Researcher: This site on an archaeal adenylate kinase mixes nonpolar side chains with acidic and basic ones, so a binder has to cover greasy surface without stranding charges away from water. How does a 93-residue minibinder manage that?

The target is: MKSMIVLLGPPGAGKGTQGEKLETELGYVRLSTGDMLREAVRNGTELGKKAKTYMDAGGLVPNEVIINLMKEKIQSLGKVPGIIFDGFPRTVEQAEALDSELNIDLALNFDVADEVLVSRLTQRRSCPNPSCNAVYHLTNNPPKKEGVCDKCGSELYQRDDDKEETVKKRLDTYHKNTEPLIGYYEKAGKLVTICGIGDIDGIFSKVKEALQ

The starting binder is: NEELLDLVSEYLLIFVMYFINLDEDEDEDDVRRAKDLVFDAIEEAFKEHGLELTQEMKDALEELNREMNNLDITVQERVAYYQEAMEVFRENL

Folding the sequences together gives this model.
Amino acid sequence: MKSMIVLLGPPGAGKGTQGEKLETELGYVRLSTGDMLREAVRNGTELGKKAKTYMDAGGLVPNEVIINLMKEKIQSLGKVPGIIFDGFPRTVEQAEALDSELNIDLALNFDVADEVLVSRLTQRRSCPNPSCNAVYHLTNNPPKKEGVCDKCGSELYQRDDDKEETVKKRLDTYHKNTEPLIGYYEKAGKLVTICGIGDIDGIFSKVKEALQ
Amino acid sequence: NEELLDLVSEYLLIFVMYFINLDEDEDEDDVRRAKDLVFDAIEEAFKEHGLELTQEMKDALEELNREMNNLDITVQERVAYYQEAMEVFRENL
């Protein structure tokens, strides 16, 4: 079963949902930039010292620092079914640097048309209550009462990063910087493309087939 | 106060690396919490050295945060903003 996995796809394509299912159902471990930041700050400045050393040597290349941190984290995990790389790589340059240090087994690409992504993200409504954090969609998972959270009664809101102008900018950024990774991993013979439209469990079945 | 400048530089580099690797799907609340975590660590380092951040230093940190939240800038530009913030700290320490 393939163990070193990169998830690709534009915002709203379902990467997070499928990554969560890989974690909860198959025991994969997700490496995320948020987790790495929290760990680095809690441990003092060791990550920052490493980054500074690379930059003082004339480099603009923090990639080696992050890749070495990922390698150390992977070594510390013991026996796990696999690793999900979340938020890295995001560019072909980063993917090339990652390949120089780690063997990526599979890139899973979640394919969804931009029009569907804009609809998914702009229809999302969030509960502001930090103890609740419920999420709704105006068409696919609406609240029982318009604008009101079913769980806590708070007034639902649209996040600023779900507004149409911001969503379109996020998609443009993806197409410029991250979408080229599809070609990179396809050329390497490591790409599997999965339609990101359909029920969550059906999509996950395709994910599991690709891991074989 | 070379030790304190080194700590600031190291914390700000962690901050820059966070944004270089930021997923488009990252929750905006988690992004704000990452800023708070790093900026609070810098403020604590100043307190441990018997110092407080000057207004110029606070303004530099807020400017850095504002520029880091711009998804359209390059890695080179992110590093340049880090260097601009560090120049303010060097001039005020």

Modeller: Every structure here, and every gain, loss or lack of effect, is a computational estimate rather than a measurement. Each trial alters the working design, the best binder so far, and is compared with it.

Researcher: What do D6Y in helix 1 and D72N in a loop do together?

Modeller: Predicted binding is greatly reduced. Binder Asp6 and Asp72 form salt bridges with target Lys52 and Lys169, respectively, and the variant cannot be placed reliably. Losing those charge pairs is a plausible cause, but the two effects cannot be separated.

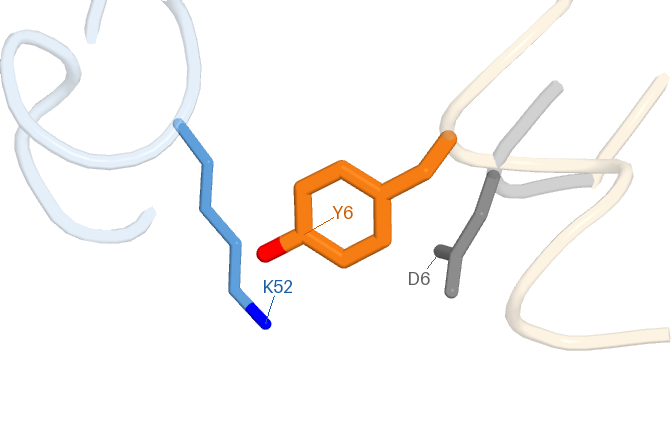
D6Y beside target Lys52, with the old side chain gray, the new one orange and target residues blue. Here and below, any dashes link polar atoms that lie close in one sampled model; the discussion ignores those that don't recur across predictions.

Researcher: What about E24K, in the loop after helix 1?

Modeller: Computed binding goes down. Binder Glu24 rests against target Pro11 and pairs with Arg90. Lysine keeps the backbone hydrogen bond to target Arg170 and touches Thr173, but puts a positive charge near Arg90, which probably repels it.

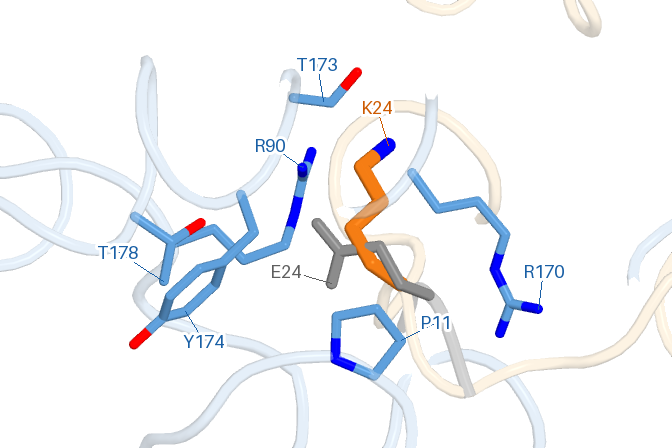
E24K with target Pro11, Arg90, Arg170 and Thr173.

Researcher: And Y82F in helix 4?

Modeller: Predicted binding is essentially unchanged. Binder Tyr82 only grazes target Met55, and phenylalanine makes no lasting contact, so the hydroxyl seems to matter little here. Binder Ser9 gains a hydrogen bond to target Lys52, but the substitution is not kept.

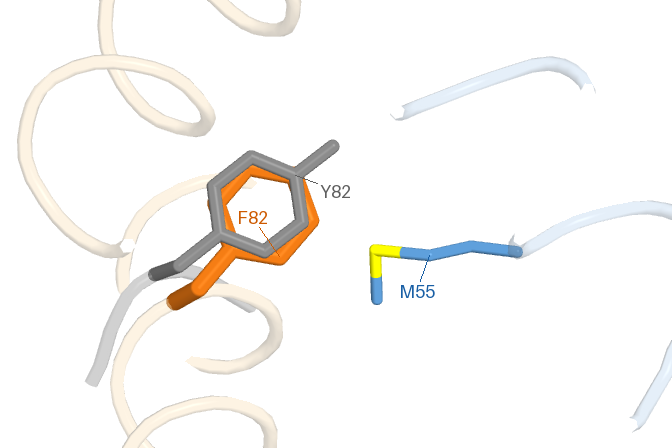
Y82F beside target Met55.

Researcher: How does L37E in helix 2 fare?

Modeller: Computed binding stays about level. Binder Leu37 lies against target Arg38 and Val41, whereas glutamate forms a salt bridge with target Arg42. The exchange appears roughly even, and leucine stays.

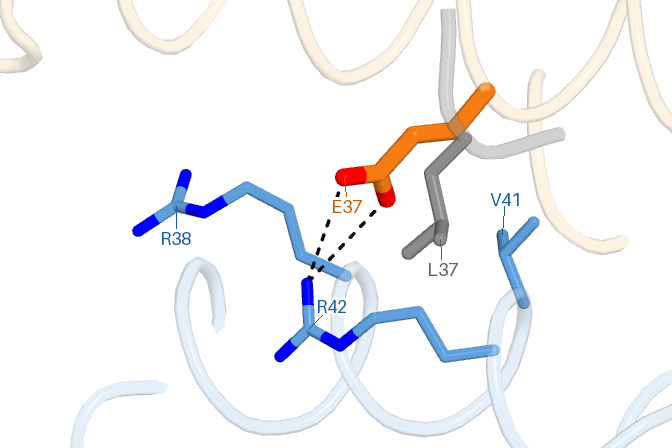
L37E with target Arg38, Val41 and Arg42.

Researcher: What does V31R do in the same helix?

Modeller: It is predicted to stabilize the complex and enters the working design. Binder Val31 has no consistent partner, while the longer, positive arginine reaches target Asp161. That salt bridge apparently outweighs binder Asp25 losing its contacts with target Pro11 and Arg170.

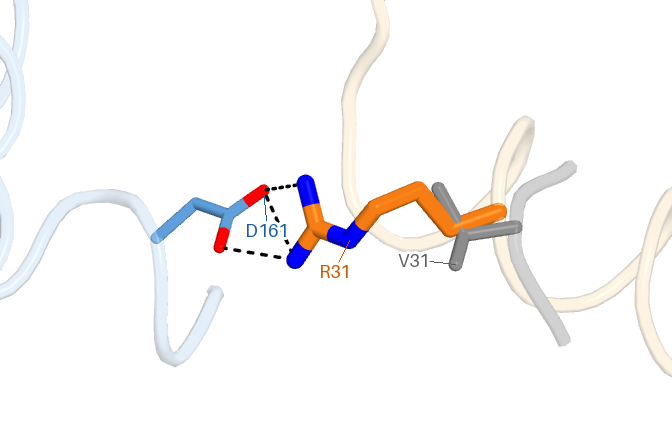
V31R beside target Asp161.

Researcher: And M17Q in helix 1?

Modeller: It is predicted to impair binding severely. Binder Met17 nestles among target Leu37, Leu47, Val65 and Ile66, and with glutamine no dependable arrangement emerges. Glutamine is similar in length, but its amide is probably costly to bury among these hydrocarbon side chains.

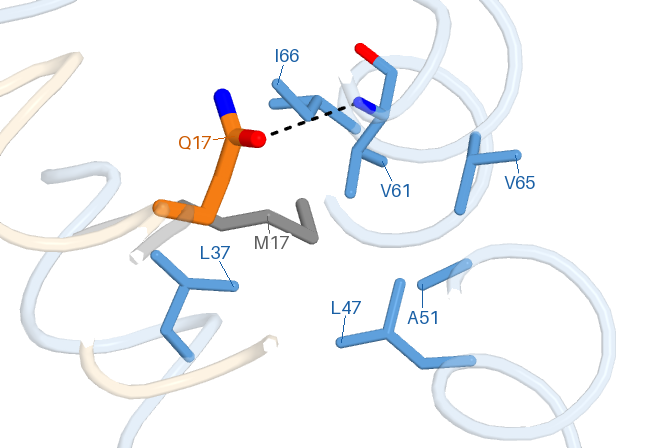
M17Q with target Leu37, Leu47, Val65 and Ile66.

Researcher: What happens with E10Q, also in helix 1?

Modeller: Computed binding goes down sharply. Like binder Glu10, glutamine hydrogen-bonds to target Thr45 and lies against Thr45, Gly48 and Lys49, so the contacts do not explain the drop. The negative charge may matter near the target's lysines.

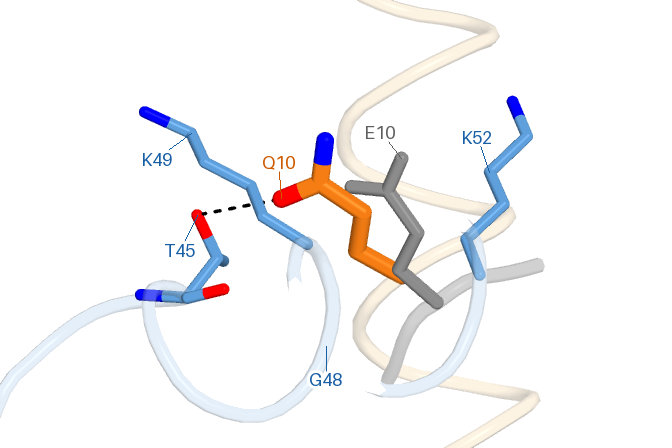
E10Q with target Thr45, Gly48, Lys49 and Lys52.

Researcher: And E10D combined with V79Y in helix 4?

Modeller: The pair is inferior by the score. Binder Asp10 keeps the charge and packing but loses the hydrogen bond to target Thr45, perhaps because it is shorter. Binder Tyr79 touches target Met55, as valine does. Either substitution could be responsible.

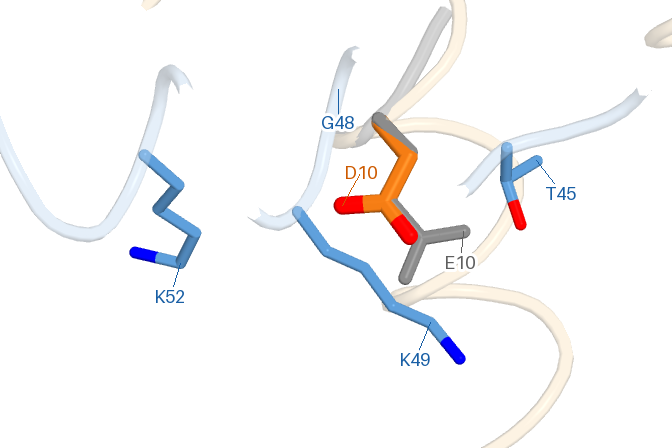
E10D with target Thr45, Gly48, Lys49 and Lys52.

Researcher: What about A34E in helix 2?

Modeller: It is predicted to destabilize the complex strongly. Binder Ala34 sits against target Arg38, and the variant has no trustworthy placement. Although an acid could pair with arginine, this position may be too enclosed to keep a carboxylate hydrated.

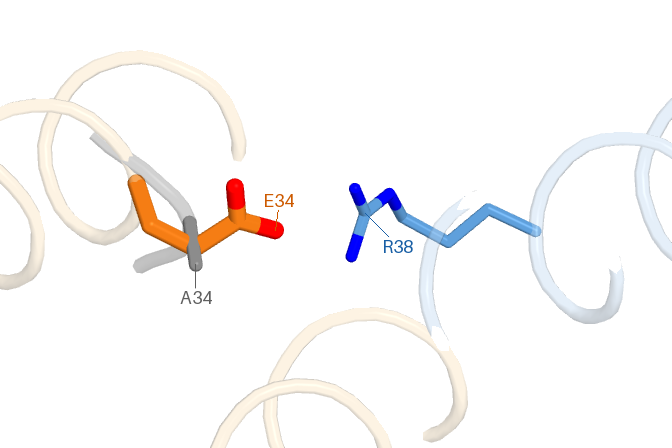
A34E beside target Arg38.

Researcher: How does L37W compare with the working design?

Modeller: It is far inferior by the score. Binder Leu37 now touches target Arg38, Val41 and Arg42, while tryptophan retains only Arg38. Since glutamate is tolerated in the earlier trial, the bulky, rigid ring is a likelier problem than the loss of leucine.

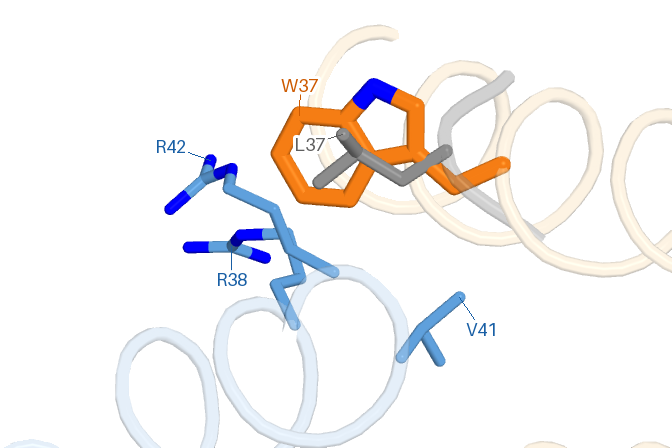
L37W with target Arg38, Val41 and Arg42.

Researcher: And L13T in helix 1?

Modeller: Predicted binding is improved, and the substitution is carried forward. Threonine keeps leucine's contacts with target Ala51, Lys52 and Met55 and adds Gly48. Binder Glu10 gains a salt bridge with target Lys52, and binder Val16 meets target Met55. The smaller side chain may let the helix settle differently, although binder Met17 loses target Val65 and binder Leu37 loses target Val41.

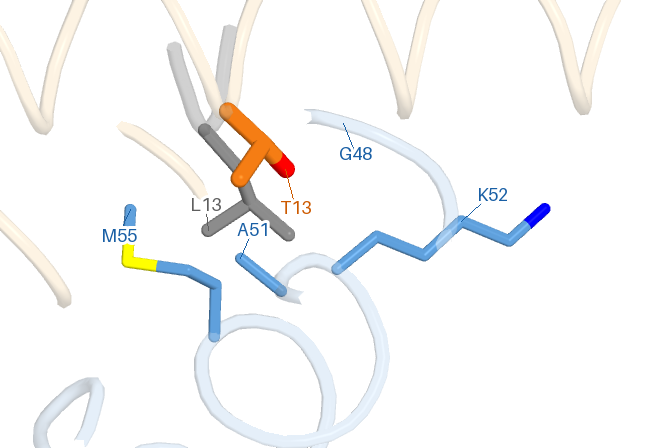
L13T with target Gly48, Ala51, Lys52 and Met55.

Researcher: What does D27N do in the loop before helix 2?

Modeller: Predicted binding is about the same, so binder Asp27 stays. Asparagine still touches target Arg159 but gives up the salt bridge. Binder Glu28 stops resting on target Asp161, while a new hydrogen bond from binder Asp29 to target Tyr157 may compensate.

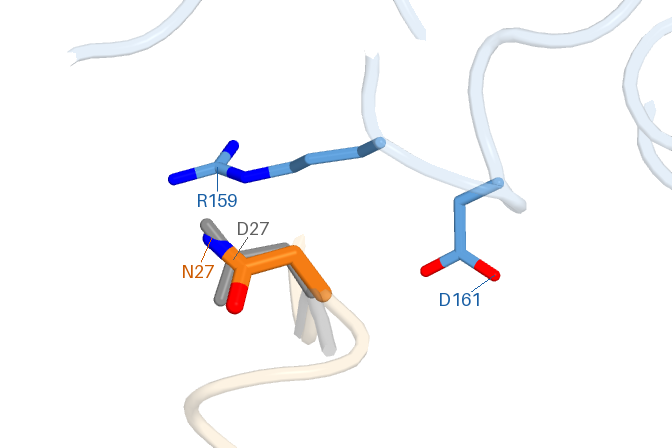
D27N with target Arg159 and Asp161.

Researcher: What about R33A in helix 2 with V75D in helix 4?

Modeller: Computed binding goes up, and both join the working design. Alanine removes a positive charge near target Arg38, while aspartate only brushes target Leu60, where valine makes fuller contact. Binder Leu71 replaces binder Asp72 in packing against target Lys169, binder Gln76 hydrogen-bonds to the backbone of target Gly58, and binder Glu24 loses a hydrogen bond to target Thr178. Relieved repulsion is plausible, but neither substitution can be credited alone.

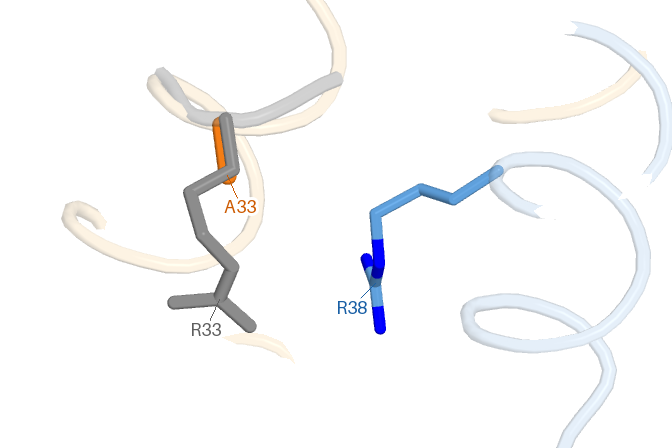
R33A beside target Arg38.

Researcher: And I20Y in helix 1 with E28S in helix 2?

Modeller: Together they are predicted to impair binding. Binder Tyr20 lies against target Met55, Leu60 and Val61, where isoleucine makes only glancing contact. Serine, however, gives up binder Glu28's packing against target Arg159, Asp160 and Asp161 and its hydrogen bonds to the backbone there. Binder Asp29 also loses its salt bridge with Arg159. These losses may dominate, though the tyrosine could contribute.

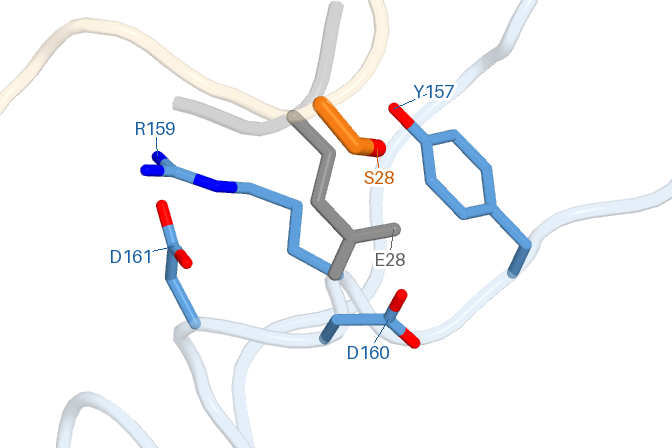
E28S with target Tyr157, Arg159, Asp160 and Asp161.

Researcher: How do I14F and Y18D fare together in helix 1?

Modeller: Predicted binding is much reduced. Phenylalanine trades isoleucine's contacts with target Val41 and Leu47 for Ala40 and Leu69. Aspartate hydrogen-bonds to target Thr33 but lacks tyrosine's packing against Gly34 and Leu37. Binder Glu10 also loses its bonds to target Thr45 and Lys52, suggesting that one or both substitutions shift the helix.

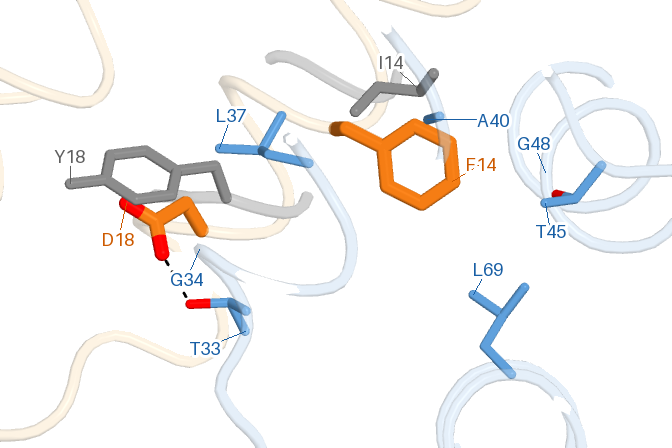
I14F and Y18D with target Thr33, Gly34, Leu37, Ala40 and Leu69.

Researcher: What does A34M do?

Modeller: It is superior by the score and is kept. Binder Ala34 touches only target Arg38, while methionine also reaches Leu37 and Val41. A flexible, nonpolar chain seems to suit this patch, which suggests that glutamate's difficulty here is charge more than size.

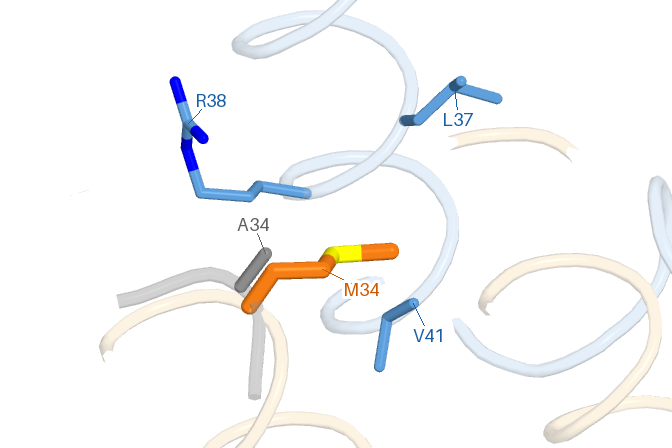
A34M with target Leu37, Arg38 and Val41.

Researcher: Which design ranks highest overall?

Modeller: The one carrying L13T, V31R, R33A, A34M and V75D. Its predicted binding is greatly improved over the start, and its interface is modelled with confidence.

Its sequence is: NEELLDLVSEYLTIFVMYFINLDEDEDEDDRRAMKDLVFDAIEEAFKEHGLELTQEMKDALEELNREMNNLDITDQERVAYYQEAMEVFRENL

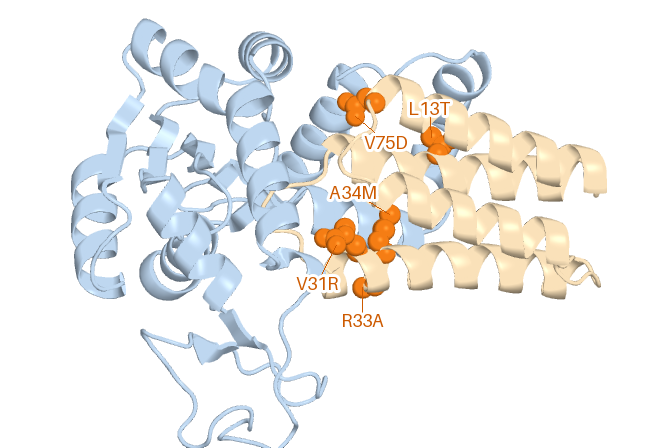
The whole final complex, with the target pale blue, the binder pale orange and side chains that differ from the start as orange spheres.

Researcher: What does this target want from a binder?

Modeller: The predictions favor a nonpolar center, with binder Ile14, Met17, Tyr18 and Met34 covering the patch around target Leu37, Val41, Leu47 and Ile66, and a compact threonine at binder position 13. Around it they favor matched charges: binder Asp6 and Glu10 at target Lys52, binder Asp72 at target Lys169, binder Arg31 at target Asp161, and an acidic binder loop facing target Lys15, Arg38 and Arg159. Binder Glu28 adds hydrogen bonds to the target's backbone. The evidence for binder positions 6, 14, 18, 28 and 72 comes from paired substitutions, so it is less certain.

On the binder, the predictions argue against an amide at 10 or 17, lysine at 24, glutamate at 34, a bulky ring at 37 and, more tentatively, arginine at 33.